# Designing a minibinder against an IS110 family transposase

The target is an IS110 family transposase from Mycobacteriales.

Target sequence: MVIIGIDPRKSSLTAVVVDRSGITVASRRFVVNAGTAAALTAWSQRWPERRYAVEGAKGLGRGIAQILVARGDDVVDVPSTLAMKVRVLSTGGGRKTDPDDARAVALAALYHRDLHHVHGEDQSTIGAAAVRAPRRPHPGADTGAQPVAPAAA

Starting binder: QEEIERYRRKMKQRAKLVMAMFEEDDEEKNGGKGKLRLSEEDLEELRMLLEIAFMLLRQRMAQEAREQA

Modelled complex:
Amino acid sequence: MVIIGIDPRKSSLTAVVVDRSGITVASRRFVVNAGTAAALTAWSQRWPERRYAVEGAKGLGRGIAQILVARGDDVVDVPSTLAMKVRVLSTGGGRKTDPDDARAVALAALYHRDLHHVHGEDQSTIGAAAVRAPRRPHPGADTGAQPVAPAAA
Amino acid sequence: QEEIERYRRKMKQRAKLVMAMFEEDDEEKNGGKGKLRLSEEDLEELRMLLEIAFMLLRQRMAQEAREQA
């Protein structure tokens, strides 16, 4: 099993793959566009047993994290403050490169035992919309209202 | 023996760096009394950071040994 650390930026996405010992085995930068998630998942097939670690999966990384979860992948959220602390340890506060940032995300996920796993937001949105228990049959048992799904980023 | 002592010194430096990350937060909360008050979440983070710091140190020392050949 490998950890694929993802550092999403506005125009690019960097992925670094680490093994169980924390050794980097691959690195790749992706241009952010409509095909990014497909390119990332195709590249990731080289490691059939994998976990994605996404920096800021509730912020800038939300789009890619939700796409990966929707595809059935195992995804953990790495808070940016935690990733920053790991970056300081790994670079000594000196040079920063895009692969260094993604590696820090992967290392955090390799060693941290309590990171939050990312779940599909459609289920949560549906649950929140149903705040009142139905007391009578719906007209035709189908109101025609569909839950609003968040847009995939 | 000099390699073991050098390793220990470098480990102490890394541990101090990790502890300083928590002391800055603790100073804000406790007025700079210098005692850490760590939640269970903080303890897991501390454990993780120390393991990462020591793994990175081992990798760096192994690389340095190869370069000295």
């Amino acid at each position: 099993m490998v950890i694929i650390g993802i550092d999403p930026r506005k125009s690019s996405l960097t992925a670094v793959v680490v093994d169980r010992s924390g050794i980097t085995v691959a690195s790749r930068r992706f241009v952010v566009n409509a095909g990014t998630a497909a390119a990332l998942t195709a590249w990731s097939q080289r490691w059939p047993e994998r976990r994605y670690a996404v920096e800021g999966a509730k912020g800038l990384g939300r789009g890619i994290a939700q796409i990966l979860v929707a595809r059935g992948d195992d995804v953990v959220d790495v808070p940016s403050t935690l990733a920053m602390k790991v970056r300081v340890l790994s670079t000594g506060g000196g040079r920063k490169t895009d692969p260094d940032d993604a590696r820090a995300v992967a290392l955090a996920a390799l060693y941290h035992r309590d990171l939050h796993h990312v779940h599909g937001e459609d289920q949560s949105t549906i649950g929140a919309a149903a705040v009142r228990a139905p007391r009578r049959p719906h007209p035709g048992a189908d109101t025609g209202a569909q839950p609003v799904a968040p847009a995939a980023a | 023996q000099e390699e073991i002592e050098r390793y220990r010194r470098k480990m102490k430096q890394r541990a101090k760096l990790v502890m300083a990350m928590f002391e800055e937060d603790d100073e804000e909360k406790n007025g700079g009394k210098g005692k850490l008050r760590l939640s269970e979440e903080d303890l897991e983070e501390l454990r993780m950071l120390l393991e990462i710091a020591f793994m990175l140190l081992r990798q760096r020392m192994a690389q340095e040994a190869r370069e000295q050949a």

Every structure and outcome here is computed, so each verdict reflects a predicted interface and no laboratory measurement.

## The second helix and its neighbours

Round 1 makes the replacement E51Q in the binder's second helix, where E51 rests against target Y111. Is binding better afterwards, or not?

Prediction: better, yes. Q51 still meets Y111, and on the binder's first helix M11 and R14 now reach target L89, though L17 and M21 each give up some contact. A neutral amide may suit the aromatic ring better than a charge. This design becomes the incumbent, the best so far.

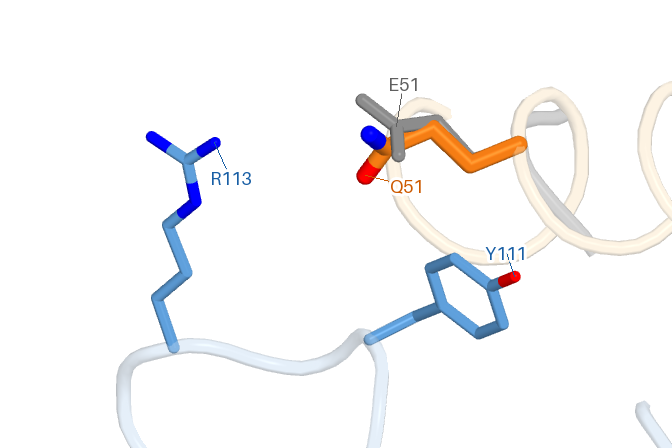
E51Q near target Y111 and R113, with the old side chain gray, the new one orange and target residues blue. These views use one predicted model apiece and draw its polar contacts as dashes; the text counts only contacts that most of the models share.

Round 2 combines A15F, E45L and R47I. Binder A15 grazes target L89, E45 forms a salt bridge with target K85, and R47 hydrogen-bonds to the target backbone at Y111. Do these replacements strengthen binding?

Prediction: no, binding gets weaker. F15 settles against L89, but both polar links vanish, and binder E44 loses its hold on target H112 and R113. Those losses probably outweigh the added nonpolar contact.

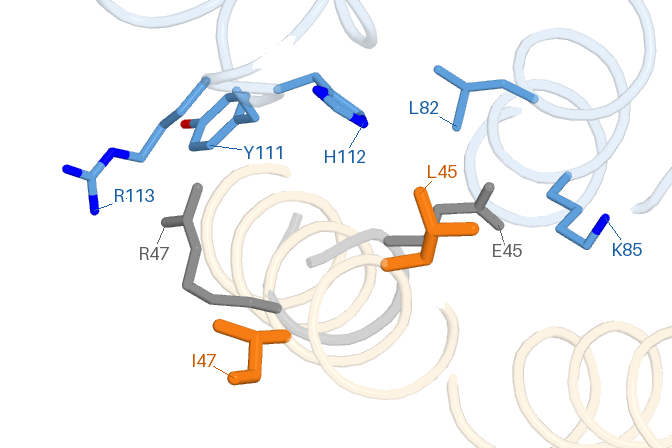
E45L and R47I beside target L82, K85, Y111, H112 and R113.

Round 3 brings R14I, E44D and R47K. The old residues all hydrogen-bond to target backbone: R14 at L89 and S90, E44 at R113, and R47 at Y111. Does binding survive intact?

Prediction: no, it weakens sharply, and the binder cannot be placed reliably. Isoleucine has no side-chain hydrogen bond to offer, and the other two changes alter reach, but the blame cannot be divided.

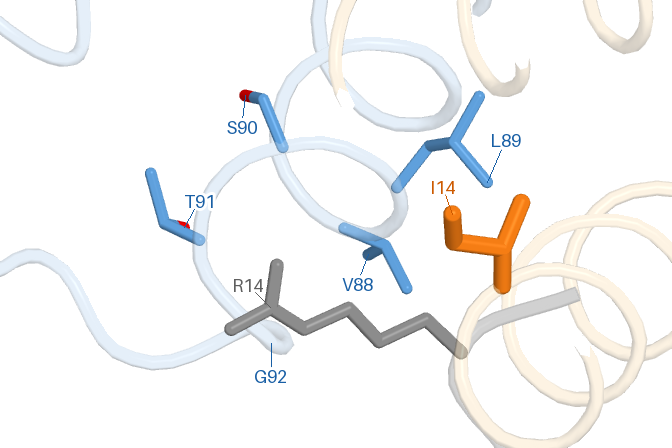
R14I, overlaid on the earlier design's pose, beside target V88 to G92.

Round 4 tries M48V alone. Binder M48 lies among target L82, V86, A108, Y111 and H112. Tighter or looser binding?

Prediction: much looser. V48 retains only Y111 and H112, and the contacts that binder M11 and R14 gained in round 1 disappear. In these surroundings, the shorter valine seems to leave a hydrophobic hollow underfilled.

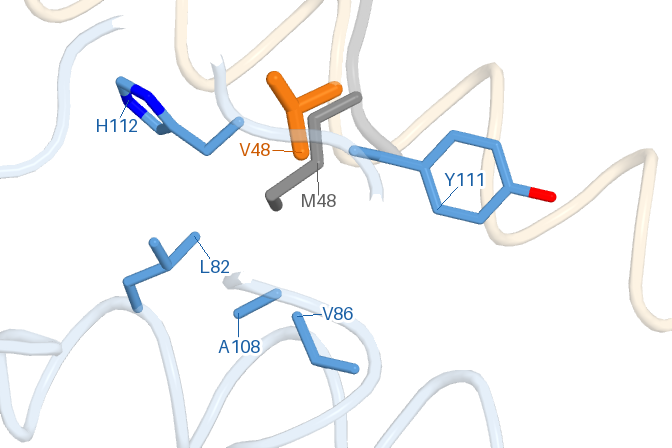
M48V among target L82, V86, A108, Y111 and H112.

Round 5 moves one position along with L49V. Binder L49 touches target K85, V86 and L89. What would you expect this to do to binding, if anything?

Prediction: probably weaken it. Of those partners V49 keeps only L89. Binder D25 gains a salt bridge to K85, apparently too little here to repay the lost packing.

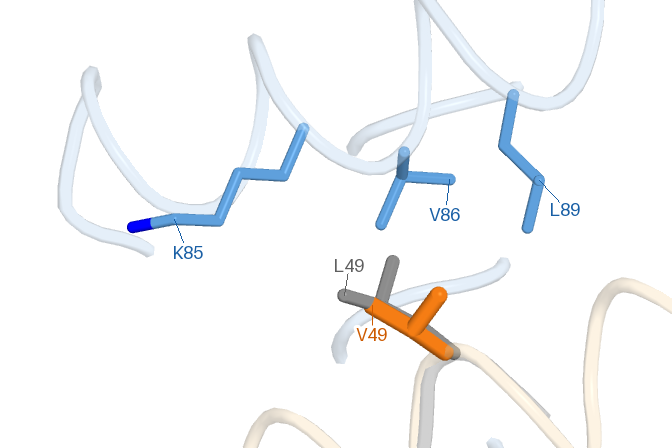
L49V facing target K85, V86 and L89.

Round 6 introduces M48Y, A53T and M55W. Binder M48 occupies its hollow, A53 sits against target L89, and M55 covers target L107 and Y111. Is binding preserved, improved or reduced?

Prediction: greatly reduced, with no trustworthy placement of the binder. All three side chains grow, so crowding is plausible, though none is tested separately.

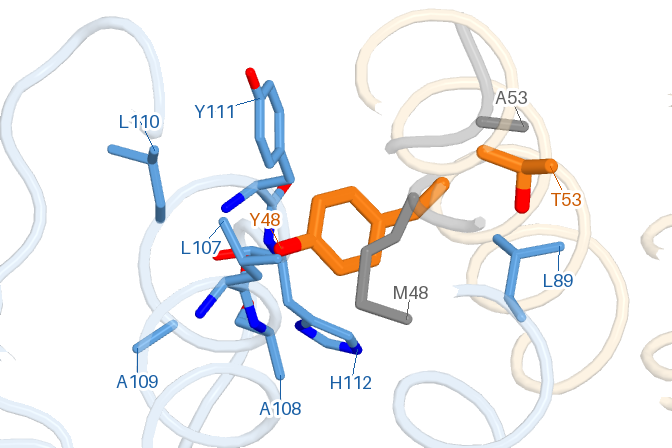
M48Y and A53T, overlaid on the earlier design's pose, near target L89 and L107 to H112.

Round 7 pairs V18I with M48W. Binder V18 touches target K85 and V88, while M48 reaches between target L82 and Y111. Is binding better after this pair?

Prediction: no, far worse, and the binder's position is again uncertain. Together with round 6, this suggests that a rigid ring fits poorly at 48, although V18I may contribute.

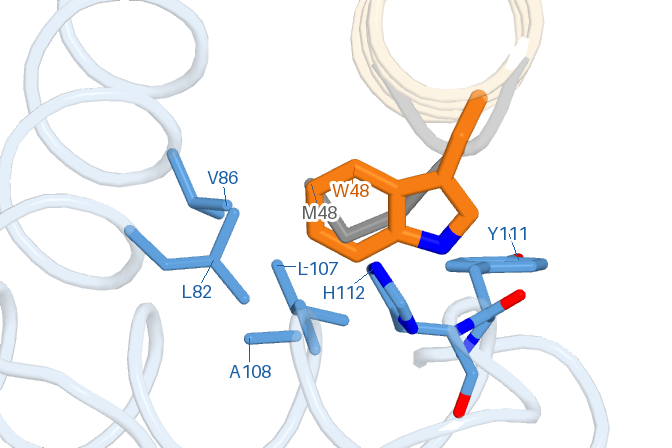
M48W with target L82, V86, L107, A108, Y111 and H112.

## Around target L82 and K85

Round 8 makes K29R, E45Q and M48V. Binder K29 has no lasting target contact, E45 pairs with target K85, and M48 fills the hollow beside target L82. Does this set strengthen binding?

Prediction: no, binding gets weaker. R29 remains unengaged, Q45 hydrogen-bonds to K85, and V48 again reaches only Y111 and H112. The setback is smaller than with M48V alone, so a companion may cushion it, more plausibly Q45, which touches the target.

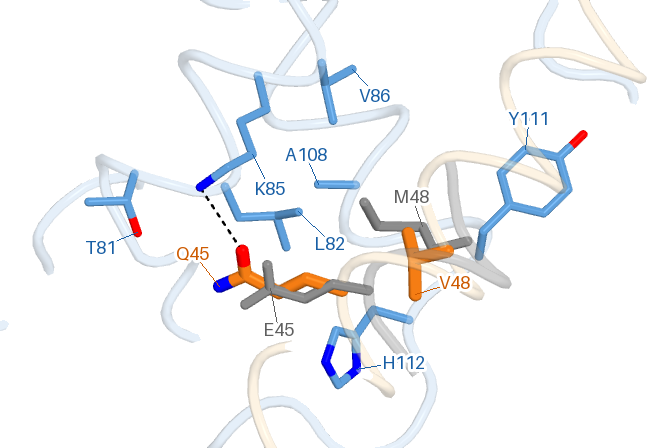
M48V and E45Q near target L82, K85, Y111 and H112.

Round 9 couples F22W with L49V. Both old binder residues lean on target K85, and L49 also meets V86 and L89. Does binding come through intact?

Prediction: no, it weakens. W22 stays against K85, while V49 withdraws to L89 and the D25 salt bridge reappears. This resembles round 5, so the larger ring offers no evident rescue.

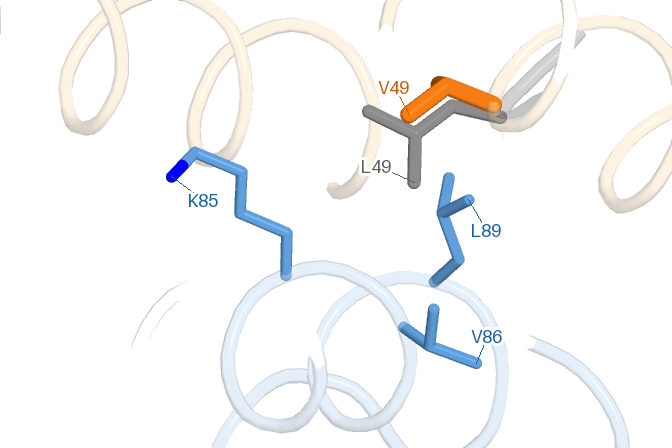
L49V beside target K85, V86 and L89.

Round 10 tries L17I, E45V and R47K. Binder L17 touches target V88, E45 meets L82 and K85, and R47 engages Y111 and R113. Tighter or looser?

Prediction: looser. I17 keeps V88 and V45 keeps L82, but position 45 loses its link to K85, and K47 holds nothing steadily. As in round 2, giving up these polar contacts is the likely cost.

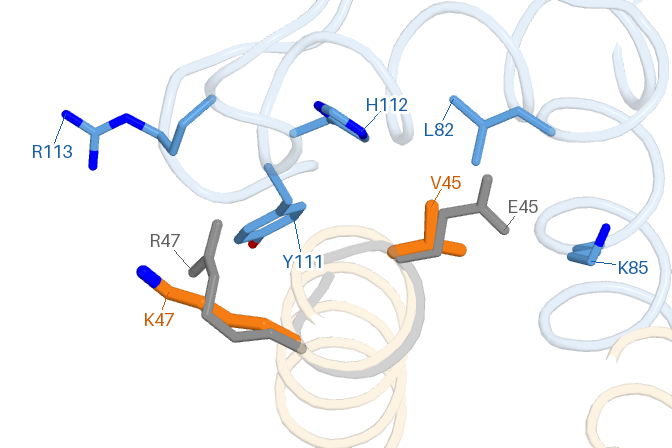
E45V and R47K with target L82, K85, Y111, H112 and R113.

Round 11 joins E45Q, M48V and L49V. In the incumbent, E45 pairs with target K85, while M48 and L49 cover the target's L82, V86 and neighbouring residues. What would you expect for binding?

Prediction: probably stronger binding. Q45 hydrogen-bonds to target T81 and K85, V48 meets Y111 and H112, and V49 only brushes K85 and L89. Binder D25 bridges to K85, and binder E41 gains a hydrogen bond to H112.

Each valine is harmful alone, so single effects do not simply add. Shortening both beside Q45 may let the helix settle differently, although the contacts do not establish this. All three replacements carry forward into the new incumbent.

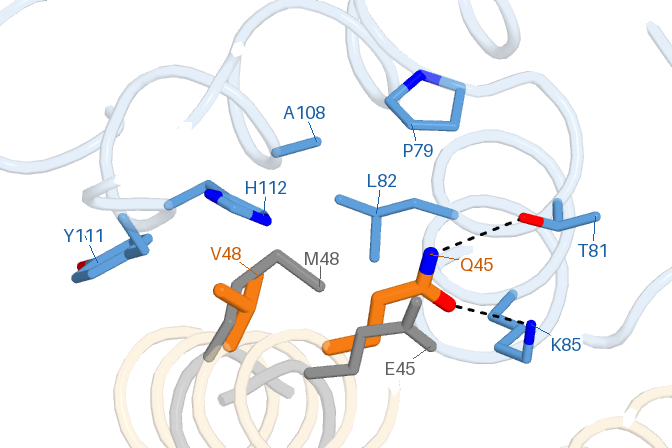
M48V and E45Q beside target T81, L82, K85, Y111 and H112.

## The first helix and the edges of the interface

Round 12 makes V18E and Q59L. Binder V18 nestles against target K85, V88 and L89, and Q59 hydrogen-bonds to the target backbone at S21. Is binding preserved, improved or reduced?

Prediction: sharply reduced, with no dependable arrangement of the complex. Burying a charge at 18 and removing the amide at 59 could each be responsible.

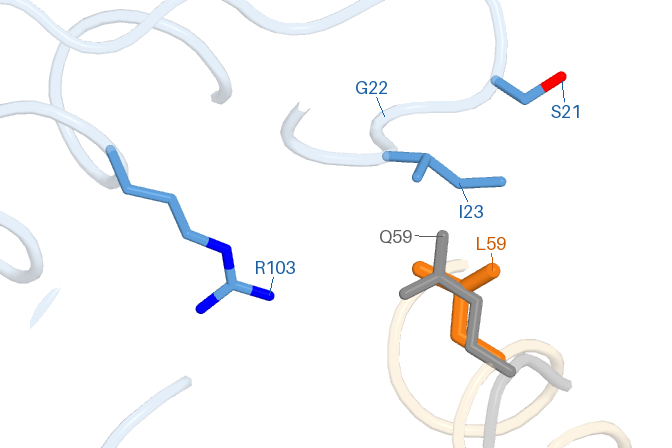
Q59L near target S21, G22, I23 and R103.

Round 13 combines V18T and Q51R. Binder V18 occupies that same largely nonpolar patch, and Q51 lies against target Y111. Is binding better, or not?

Prediction: not better, but far worse. Both new residues keep their predecessors' partners, so the contacts do not explain the drop. A buried hydroxyl at 18, or a positive charge at 51 near target R113, might be unfavorable.

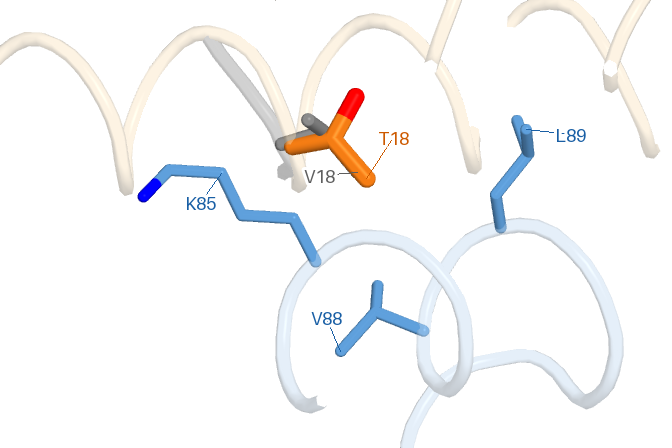
V18T facing target K85, V88 and L89.

Round 14 brings D25E and M55L. Binder D25 forms a salt bridge with target K85, and M55 rests on target L107 and Y111. Does this pair strengthen binding?

Prediction: yes, it does. The longer E25 keeps the bridge and also reaches target T81, while L55 retains both partners. Binder Q59 trades its bond to target S21 for bonds to the G22 backbone and R103. Extra reach or a snugger fit could explain the gain, and both replacements enter the incumbent.

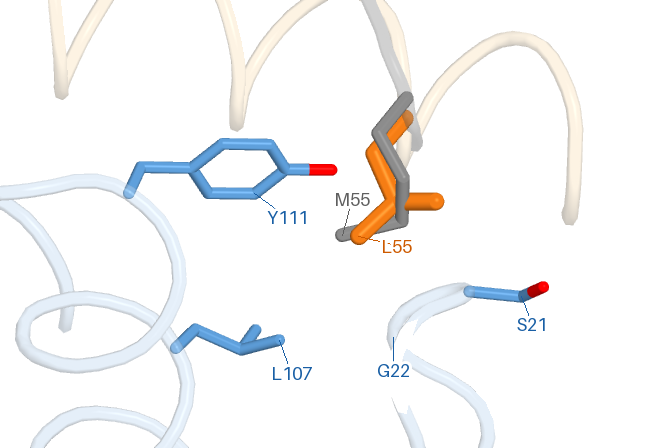
M55L with target S21, G22, L107 and Y111.

Round 15 introduces Q1N, M11L and R14N. Binder Q1 makes no stable target contact, M11 touches target L89, and R14 stretches from V88 to G92, bonding to the backbone of L89 and S90. Does binding survive intact?

Prediction: yes, and it improves. N1 stays free, L11 keeps L89, and N14 touches L89 and G92 while preserving the L89 backbone bond. The lost contacts cannot explain a gain, but a compact amide may be cheaper to immobilize than arginine. The trio is adopted, with the credit unassigned.

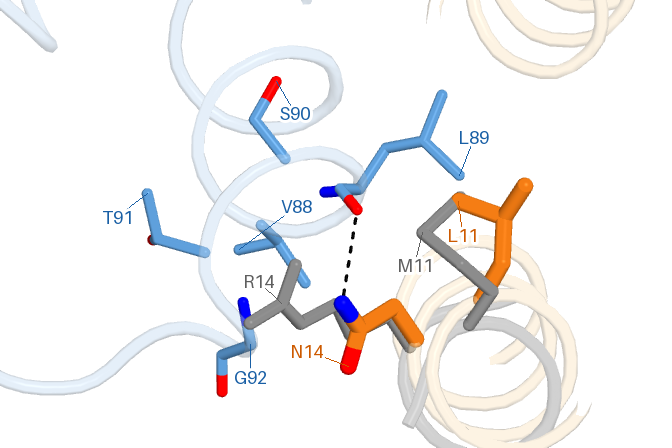
R14N and M11L along target V88 to G92.

Round 16 tries M21Y, E25I and V48R. Binder M21 touches target M84, K85 and V88, E25 bridges to K85, and V48 meets Y111 and H112. Tighter or looser?

Prediction: far looser, and no convincing complex emerges. Isoleucine cannot keep the salt bridge, tyrosine adds bulk, and arginine brings charge to a hydrophobic site. Any of these may matter.

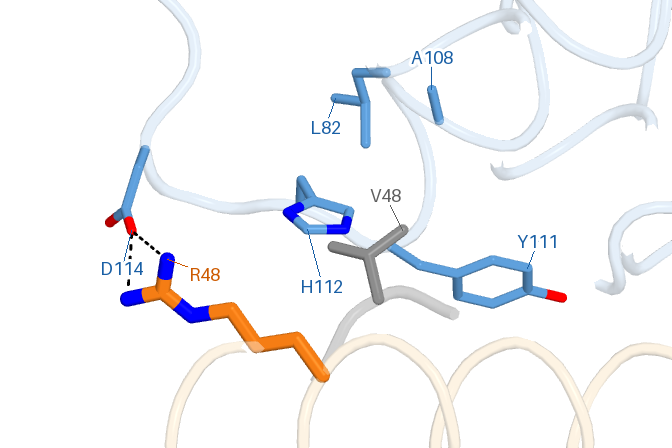
V48R near target L82, A108, Y111, H112 and D114.

Round 17 pairs Y7F with A15G. Binder Y7 has no persistent target contact, and A15 only skims target L89. What effect on binding would you expect, if any?

Prediction: probably a large weakening. Neither new residue engages the target, binder N14 loses L89, and V18 loses K85. Glycine may loosen the helix that positions them, though Y7F could also disturb the binder's fold.

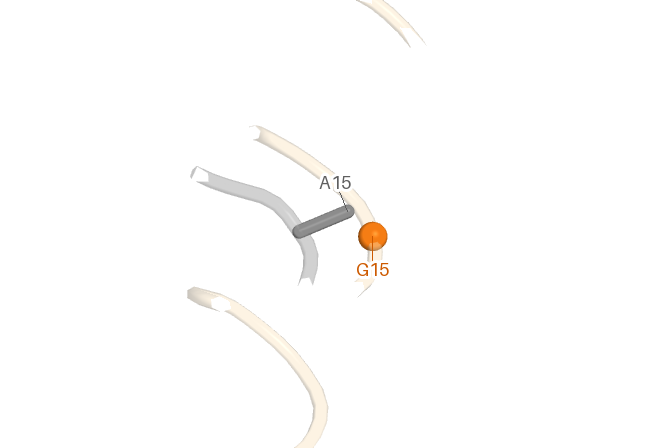
A15G, with the old binder overlaid on the new pose and no target residue near enough to draw.

Round 18 makes L17I, E44L and L55T. Binder L17 touches target V88 and G92, E44 forms a salt bridge and a backbone hydrogen bond with R113, and L55 covers L107 and Y111. Is binding preserved, improved or reduced?

Prediction: reduced. I17 loses G92, L44 lies against H112 and D114 without the R113 links, and T55 gains a hydrogen bond to Y111 but leaves L107. Binder R47 also lets go. One new bond apparently cannot offset these losses.

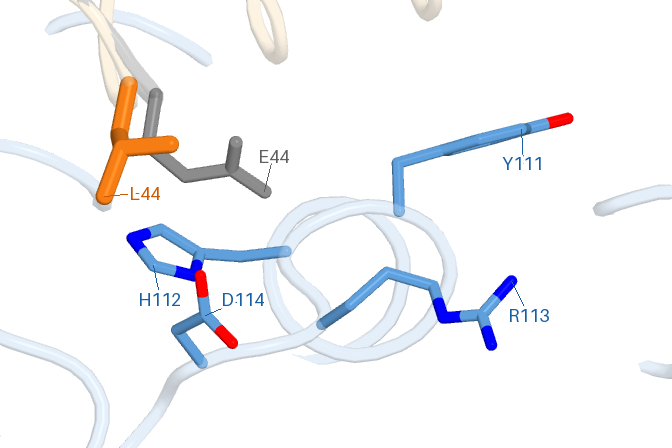
E44L beside target Y111, H112, R113 and D114.

## The interface as a whole

The best design comes from round 15 and carries Q1N, M11L, R14N, D25E, E45Q, M48V, L49V, E51Q and M55L. Its interface is modelled with confidence, and it is predicted to bind far better than the starting design.

Final binder: NEEIERYRRKLKQNAKLVMAMFEEEDEEKNGGKGKLRLSEEDLEQLRVVLQIAFLLLRQRMAQEAREQA

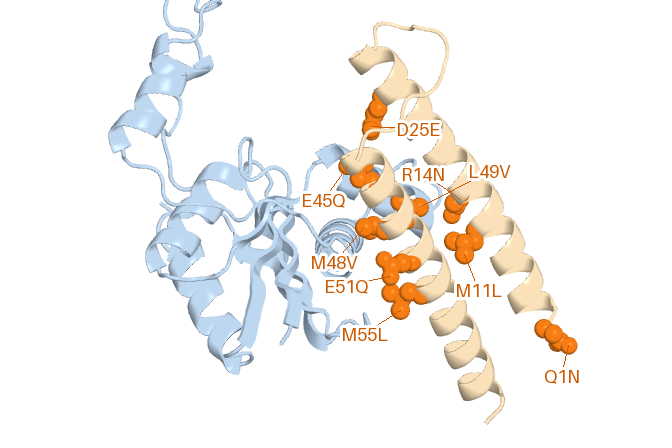
The final complex, with the target pale blue, the binder pale orange and side chains that differ from the start as orange spheres.

The predictions favor moderately sized nonpolar side chains over the target's two helical patches. Binder L11, L17, V18, M21, V49, A53 and L56 cover the face around target V88 and L89, while V48 and L55 meet the face around Y111, and I52 spans both. Valines at 48 and 49 are favored only together, in the company of Q45.

Around this core, the favored residues are polar: glutamate at 25 and glutamine at 45 for target K85, E44 and R47 for the target's Y111 to R113 stretch, and neutral amides at 14, 51 and 59.

The predictions argue against rings or arginine at 48, polar residues at 18, glycine at 15, and nonpolar replacements of the polar rim. These warnings come from combined replacements, so each is provisional, and any change is best judged together with its neighbours.